Changing a nanobody against a Bradyrhizobium response regulator

The target was a response regulator transcription factor from Bradyrhizobium liaoningense, possibly a single domain of it: MAAGRVAICPEISEAIARSRLQDDASVIDTLSPREFEILRMLLDGRSAEEIAAAFNLSPKTVSNYHYAIKSKLGVSSDVELVLFGLRSSLIALVEERKH

The starting binder was a nanobody of 119 residues: QVQLQESGGGLVQAGGSLRLSCAASGITVSGNTLAWYRQTPGKQRERIAIITDNGKISYVDSVKGRFTISRDDAKNTMYLQMNSLIPEDTAVYYCNLLYVTTDDHEEFWGRGTQVTVSS

This is the structural model for those sequences.
Amino acid sequence: MAAGRVAICPEISEAIARSRLQDDASVIDTLSPREFEILRMLLDGRSAEEIAAAFNLSPKTVSNYHYAIKSKLGVSSDVELVLFGLRSSLIALVEERKH
Amino acid sequence: QVQLQESGGGLVQAGGSLRLSCAASGITVSGNTLAWYRQTPGKQRERIAIITDNGKISYVDSVKGRFTISRDDAKNTMYLQMNSLIPEDTAVYYCNLLYVTTDDHEEFWGRGTQVTVSS
């Protein structure tokens, strides 16, 4: 990940290796519509409280969705989740937000 | 009390087939997300197939077309049909169950079953 300048640590190396062995589009399709909407908010940097408010859920329920999403996508950390979002084009790297 | 027990592993010649079973007790497979992982010595455990709580299925490219994940809710068992096996498929295979509710989440693992594919 050149734009993010990631220090090569075991967790990052592991996430990169995992991504090369899996069809990201196929695994994204395993998410329910609610899970996908929550994923997009997580990648947009929304807090658990903001997500809970958006869906009329408790923050604890959002935490359980967060766990389920990471599990279904095959990632084990929020760093890996962001890397997944970048390589699958769910988020884009930008220097400044102009949009 | 939740237990997942894999069976059906063994030694098979390249080109052969095996069917792995994962019998669950203390929890139902129905309505939960299930997966198969495999691990070779010195490498990270790799998820190779998933069948989600809503019935969606995904495979990694290296097994797509050769392996089929399924479940039998009446027998409370998940399966992995493995065809056209190659020596690179040699690994310990683990079943996995992801349980998520509004109040809790938990992940359960089997003990693993060895699959050895001879060249």

Residues are numbered sequentially along each chain, not by an antibody scheme. All structures and binding effects described here were computed, not measured.

The site was mostly helical and had two parts. One, spanning target D23 to T30, faced the binder's CDR2 loop and nearby framework. The other ran from target K60 to G74. There CDR3 lay along target T61, N64, Y67 and A68, while binder T33, I50 and T52 gathered around target K72 and framework R47 hydrogen-bonded to the backbone of target S71 and K72.

The first step was D53V+N54L+Y59V+D103K. Binder D53 formed a salt bridge with target K72 and lay near the like-charged target E35, while the other residues only grazed the target. Predicted binding was far weaker, and no reliable pose emerged. Removing one acid and reversing the charge of another may have made the binder less suited to a site bearing lysines.

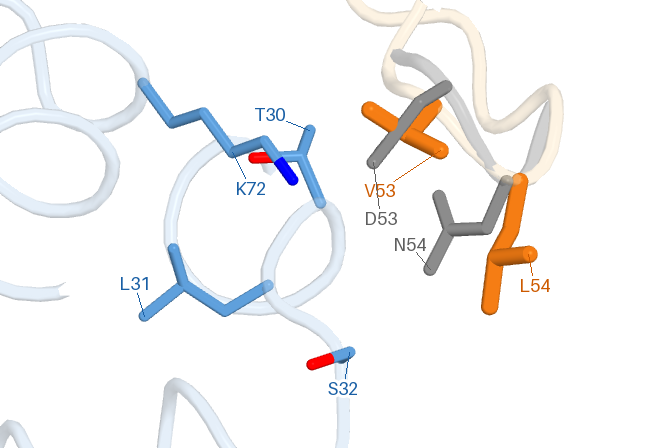
D53V+N54L laid onto the earlier pose near target T30, L31, S32 and K72, with old side chains gray, new ones orange and target residues blue. Here and below, any dashes link polar atoms that lie close in one sampled model; the description keeps to bonds found in a majority of the models.

Step 2 was T52N+K56S+T101S+D103G. Binder T52 and K56 rested on target T30, T52 also on K72, and the backbone of T101 bonded to target N64. The variant ranked far worse and could not be placed with confidence. Each change removed nonpolar carbon or added flexibility, which may have loosened both loops.

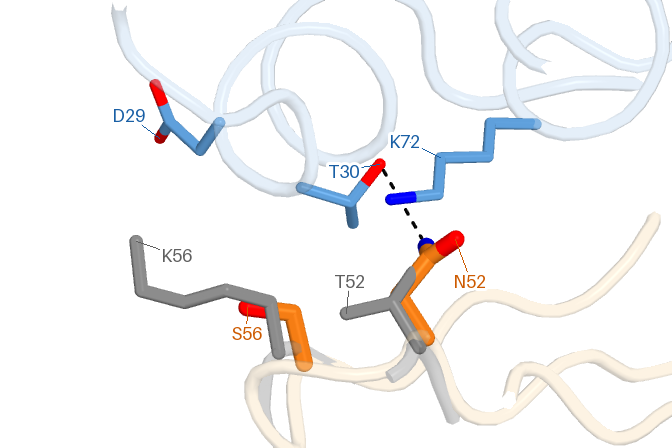
T52N+K56S with target D29, T30 and K72.

In step 3, Y59W+L98P, binder Y59 had only brushed target S26, whereas L98 had packed against target Y67, A68 and S71. The pair was predicted to impair binding severely, leaving no dependable pose. Proline lacks leucine's reach and can distort the strand leading into CDR3, making it the likelier cause.

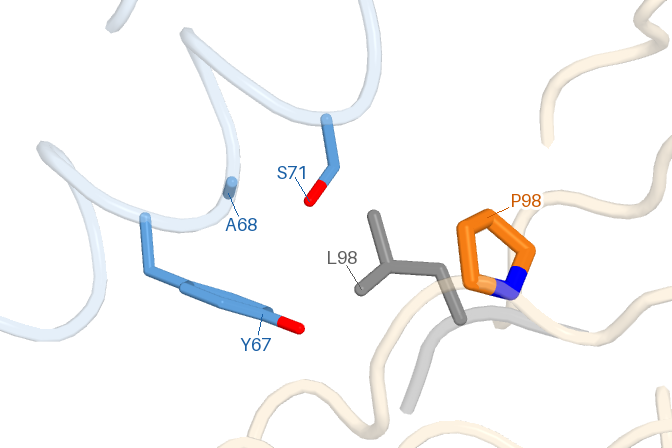
L98P with target Y67, A68 and S71.

Step 4 was S58H+D103E. Binder S58 hydrogen-bonded to target S26 and packed against it, and D103 lightly touched target K60 and N64. This variant came out ahead in the prediction and became the best design so far. H58 gave up the hydrogen bond but covered both target S26 and V27, and E103 made a backbone hydrogen bond with target K60. Binder E107 also gained packing on target Y67, while L98 lost it on S71. The broader histidine ring may have helped, though neither change was tried alone.

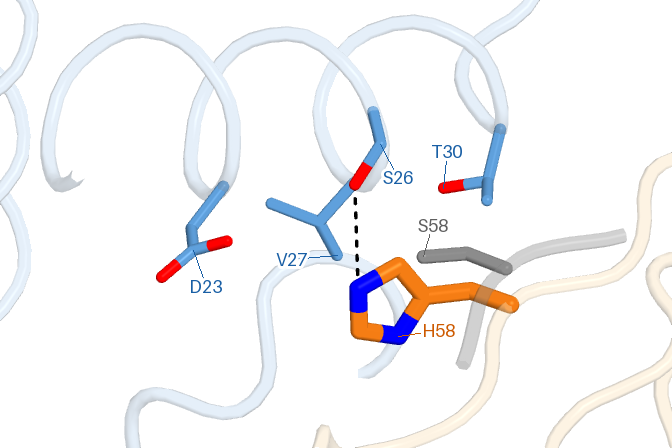
S58H with target D23, S26, V27 and T30.

On that design, step 5 made N54G+E103D+H105P+E107D. Besides the bond from binder E103 to target K60, this involved H105, which bonded to target N64 and lay on Y67, and E107, which bonded to that tyrosine. Predicted binding fell sharply, and the pose was unresolved. Proline at 105 could not donate a hydrogen bond and may have bent the loop.

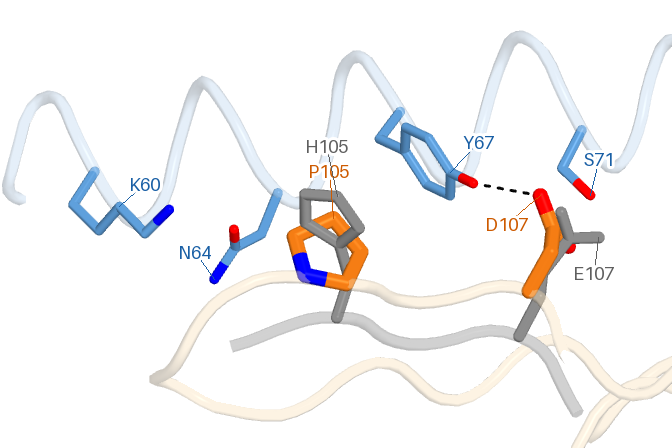
H105P+E107D with target K60, N64, Y67 and S71.

Step 6, T52Y+V100N, replaced a binder threonine nestled against target T30 and K72 and a valine resting on target N64 and A68. It ranked far worse, with no trustworthy complex. Tyrosine may have been too bulky, or asparagine too polar to face the alanine's methyl group.

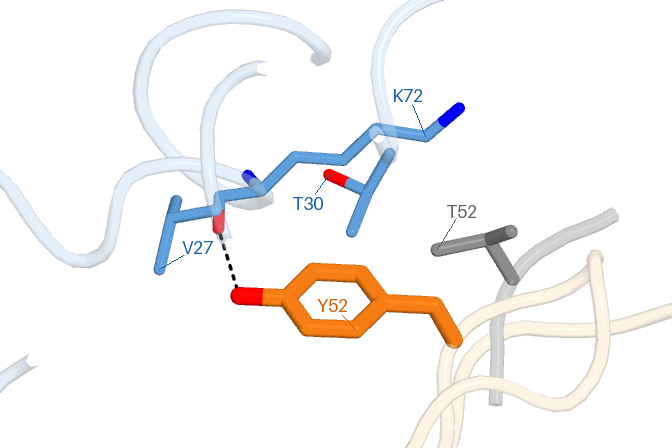
T52Y with target V27, T30 and K72.

Step 7 was N54Y+D104P. Binder N54 skimmed target T30, L31 and S32, and D104 skimmed target N64. The changes were predicted to weaken binding greatly, and no clear pose remained. Such faint contacts did not explain the loss, which may have come from altered loop shape.

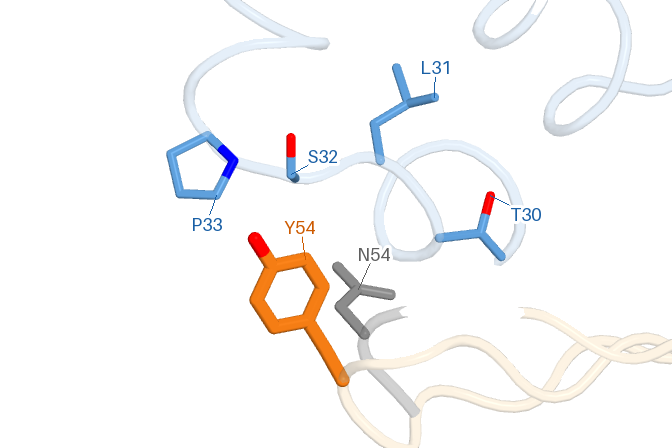
N54Y with target T30, L31, S32 and P33.

Step 8 combined T33E+N54H+H58I+V100Q. Binder T33 sat at the edge of target K72, H58 covered target S26 and V27, and V100 met target N64 and A68. The variant fell far behind in the prediction and had no convincing pose. An acid near the lysine did not rescue a design that had altered two packing residues.

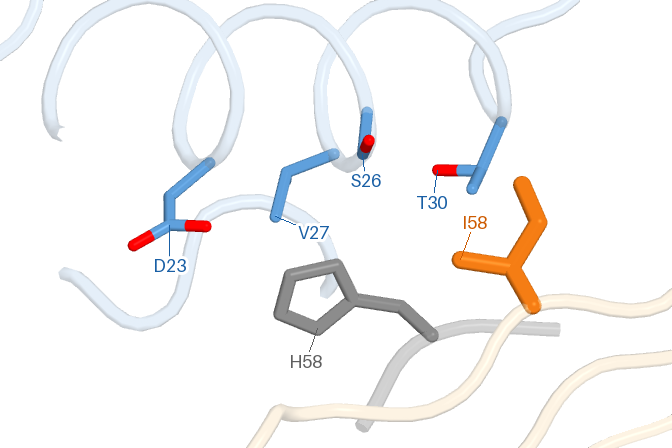
H58I with target D23, S26, V27 and T30.

Step 9 was D53A+T101I+T102I+E103R. Binder D53 paired with target K72, and residues 101 to 103 made backbone hydrogen bonds along target K60, T61 and N64. Predicted binding was much weaker, with no settled pose. Backbone bonds depend on loop shape, which the new side chains may have disturbed, and arginine brought positive charge near target K60.

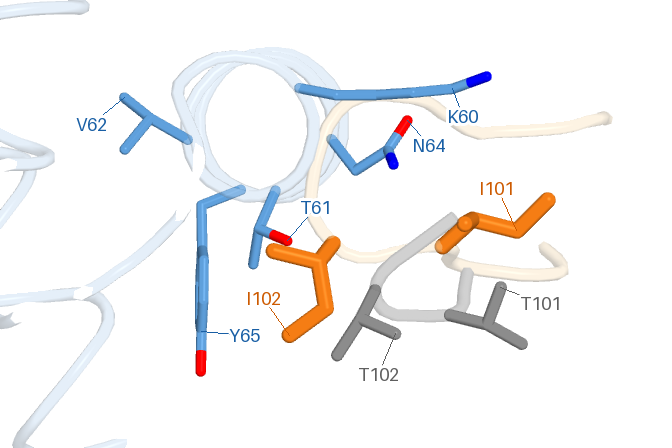
T101I+T102I laid onto the earlier pose beside target K60, T61, N64 and Y65.

Step 10, D53E+T101Y, lengthened the binder acid paired with target K72 and replaced the threonine whose backbone bonded to target N64. It ranked far worse. E53 kept the salt bridge, but Y101 made no lasting contact, and binder V100 came away from target N64 and A68. Binder T33 also replaced T52 against target K72. The tyrosine had probably displaced this stretch of CDR3.

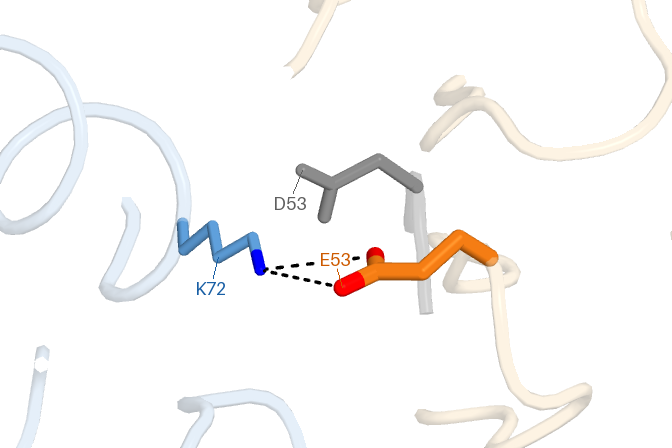
D53E with target K72.

Step 11 was N54G+T102D+H105R+E107D. Binder N54 was peripheral, T102 made backbone bonds with target T61 and N64, H105 engaged target N64 and Y67, and E107 bonded to and packed on Y67. The set was predicted to strengthen binding and became the best design so far.

D102 and D107 preserved the hydrogen bonds at their positions, and G54 made no steady contact. R105 bonded to target S63, including its backbone, while lying across N64 and Y67. Arginine's long stem and polar tip suit such a double role, though it was not tested alone. Binder K56 gained packing on target D29, while D53 lost both its salt bridge to target K72 and its proximity to E35. N54G and E107D were evidently tolerable, which pointed to H105P or E103D as the trouble in step 5.

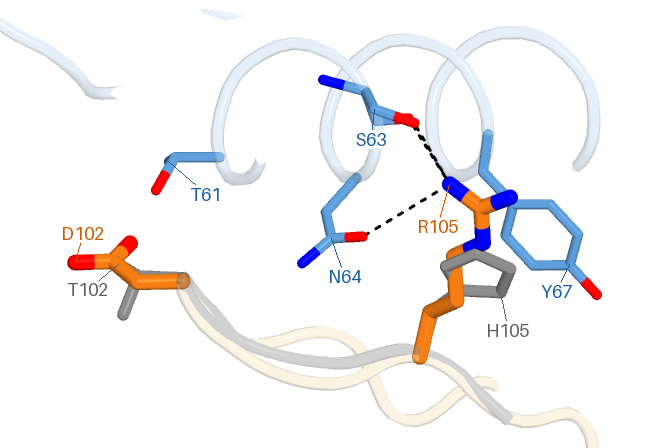
T102D+H105R with target T61, S63, N64 and Y67.

From this new design, step 12 made D102E+R105I, replacing the binder aspartate on target T61 and the arginine bonded to target S63. Predicted binding was weaker. E102 kept the same contacts, and I105 still packed on target N64 and Y67, but the bonds to S63 were gone. Binder L98 and V100 also lost some packing. The result suggested that arginine's polar tip mattered.

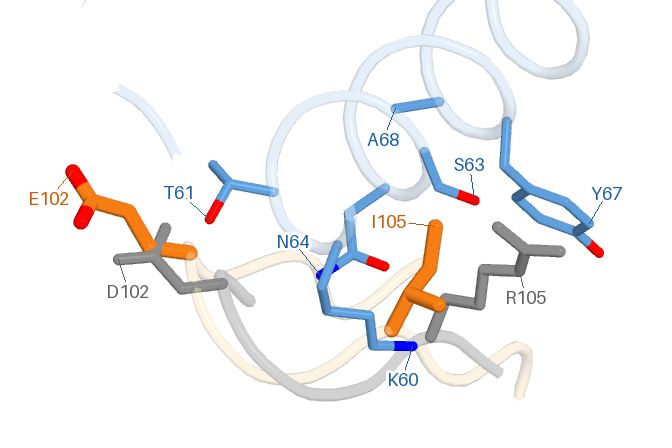
D102E+R105I with target T61, S63, N64 and Y67.

Step 13 was T33I+H58F. Binder T33 packed on target K72, and H58 now hydrogen-bonded to target D23 as well as covering S26 and V27. The variant ranked far worse and lacked a credible pose. Phenylalanine kept a ring but could not make that bond, and isoleucine may have crowded the lysine.

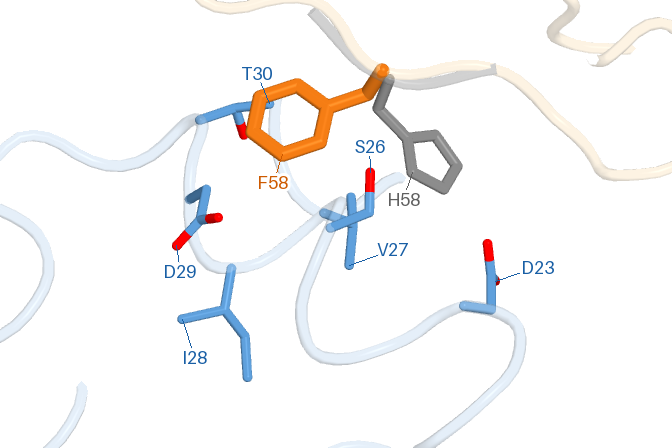
H58F laid onto the earlier pose near target D23, S26, V27 and T30.

Step 14, H58T+L98D+D102H+R105Y, changed binder residues touching target D23 to V27, Y67 to S71, T61 and S63, respectively. It was predicted to impair binding heavily, and the pose was uncertain. Putting a charge into leucine's nonpolar contact was one plausible cause among several.

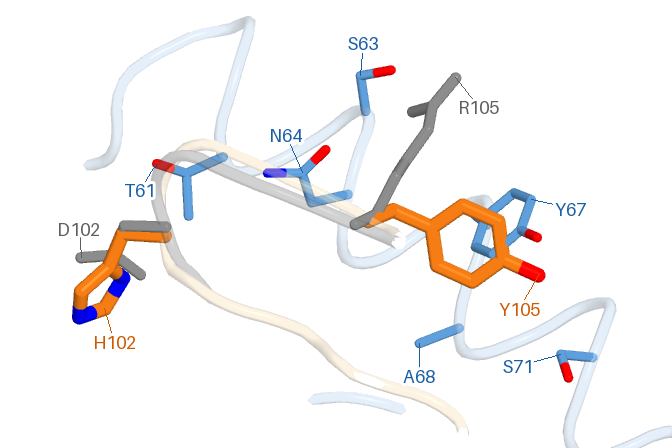
D102H+R105Y laid onto the earlier pose beside target T61, S63, N64 and Y67.

Step 15 was K56Q+H58N+V100F+E103D. Binder K56 lay on target D29 and T30, H58 on target S26 and V27, and V100 on target N64 and A68, while E103 now made only a glancing contact. The variant came out far behind in the prediction, without a reliable pose. Phenylalanine may not have fitted the valine's space, and CDR2 may have lost packing.

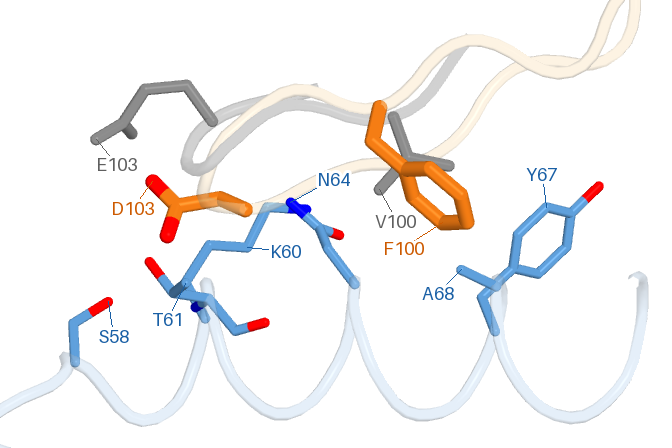
V100F+E103D laid onto the earlier pose near target K60, N64, Y67 and A68.

Step 16, L98Y+V100L+T101E+R105S, replaced much of the binder's CDR3 face against target S63, N64, Y67, A68 and S71. Predicted binding was far weaker, and no firm placement was found. Larger residues at 98 and 100 may have held the loop off the helix, and serine lacked arginine's reach.

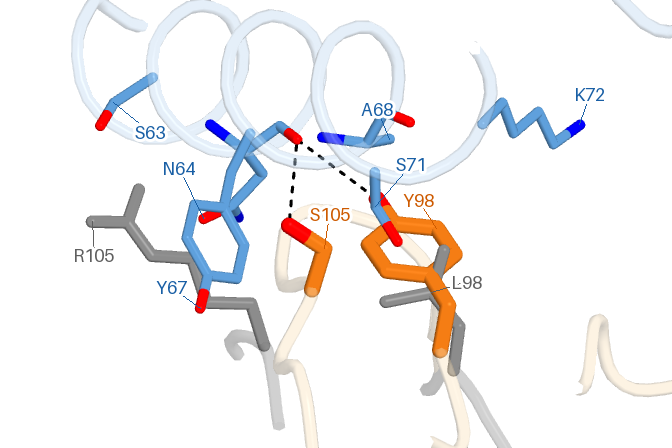
L98Y+R105S with target S63, N64, Y67, A68 and S71.

Step 17 was I50A+Y59V+V100L+E103P. Binder I50 packed on target K72 and V100 on target N64 and A68, while the other two were marginal. It ranked far worse, again with no dependable pose. Alanine may have left a gap beside the lysine, and leucine or proline may have reshaped CDR3.

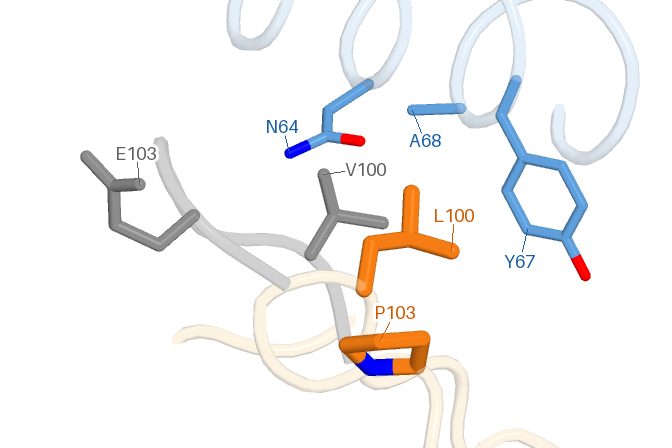
V100L+E103P laid onto the earlier pose near target N64, Y67 and A68.

In step 18, T33G+I57L, binder T33 had packed on target K72 and I57 had just grazed target S26. The pair was predicted to weaken binding greatly. Neither new residue held a steady contact, and binder L98 lost its packing on target S71. Removing the threonine side chain probably left the lysine less well supported.

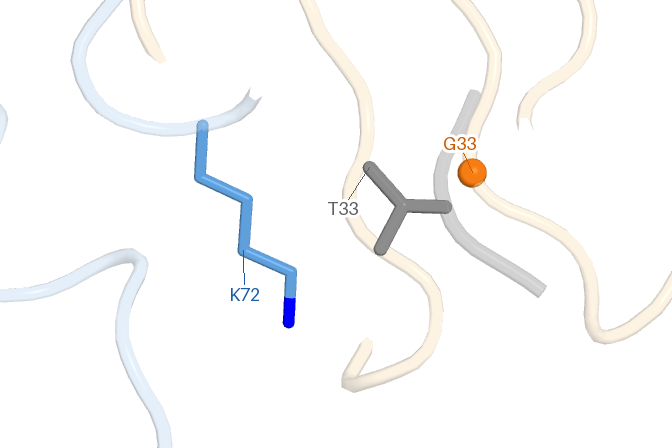
T33G with target K72.

The best design overall was that of step 11, carrying N54G+S58H+T102D+D103E+H105R+E107D. It ranked far better than the start, and its predicted interface was moderately confident.

Its sequence was: QVQLQESGGGLVQAGGSLRLSCAASGITVSGNTLAWYRQTPGKQRERIAIITDGGKIHYVDSVKGRFTISRDDAKNTMYLQMNSLIPEDTAVYYCNLLYVTDEDREDFWGRGTQVTVSS

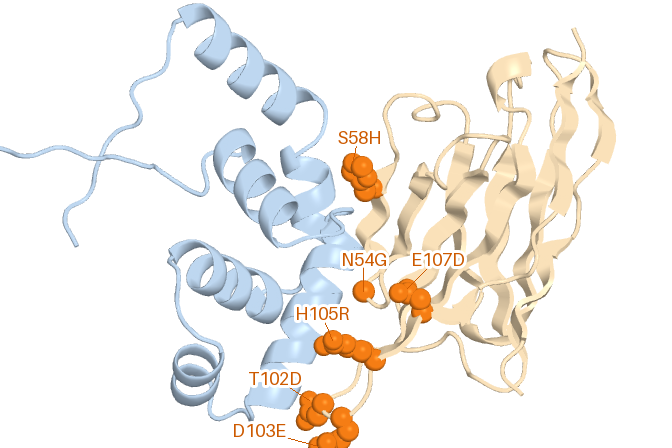
The final complex, with the target pale blue, the binder pale orange and side chains that differ from the start as orange spheres.

For this target, the predictions favored a CDR3 fitted closely to the helix bearing T61 to S71. That meant moderately sized nonpolar residues at binder 98 and 100 against target Y67 and A68, and a loop shape letting binder 101 and 102 make backbone bonds to target T61 and N64. Binder 105 did best as arginine, combining packing with bonds to target S63, and an acid at 107 bonded to target Y67. Around target K72, the favored design kept packing from binder T33 and I50 and backbone bonding by R47, but did without the salt bridge. At the other patch, binder T52 and K56 covered target T30, and histidine at 58 offered both a ring for target S26 and V27 and a polar partner for D23.

The predictions disfavored variants with proline in CDR3, bulky or polar replacements at binder 98 and 100, or substitutions at 33 and 101. Because every step combined changes, these preferences were inferred from groups rather than established residue by residue.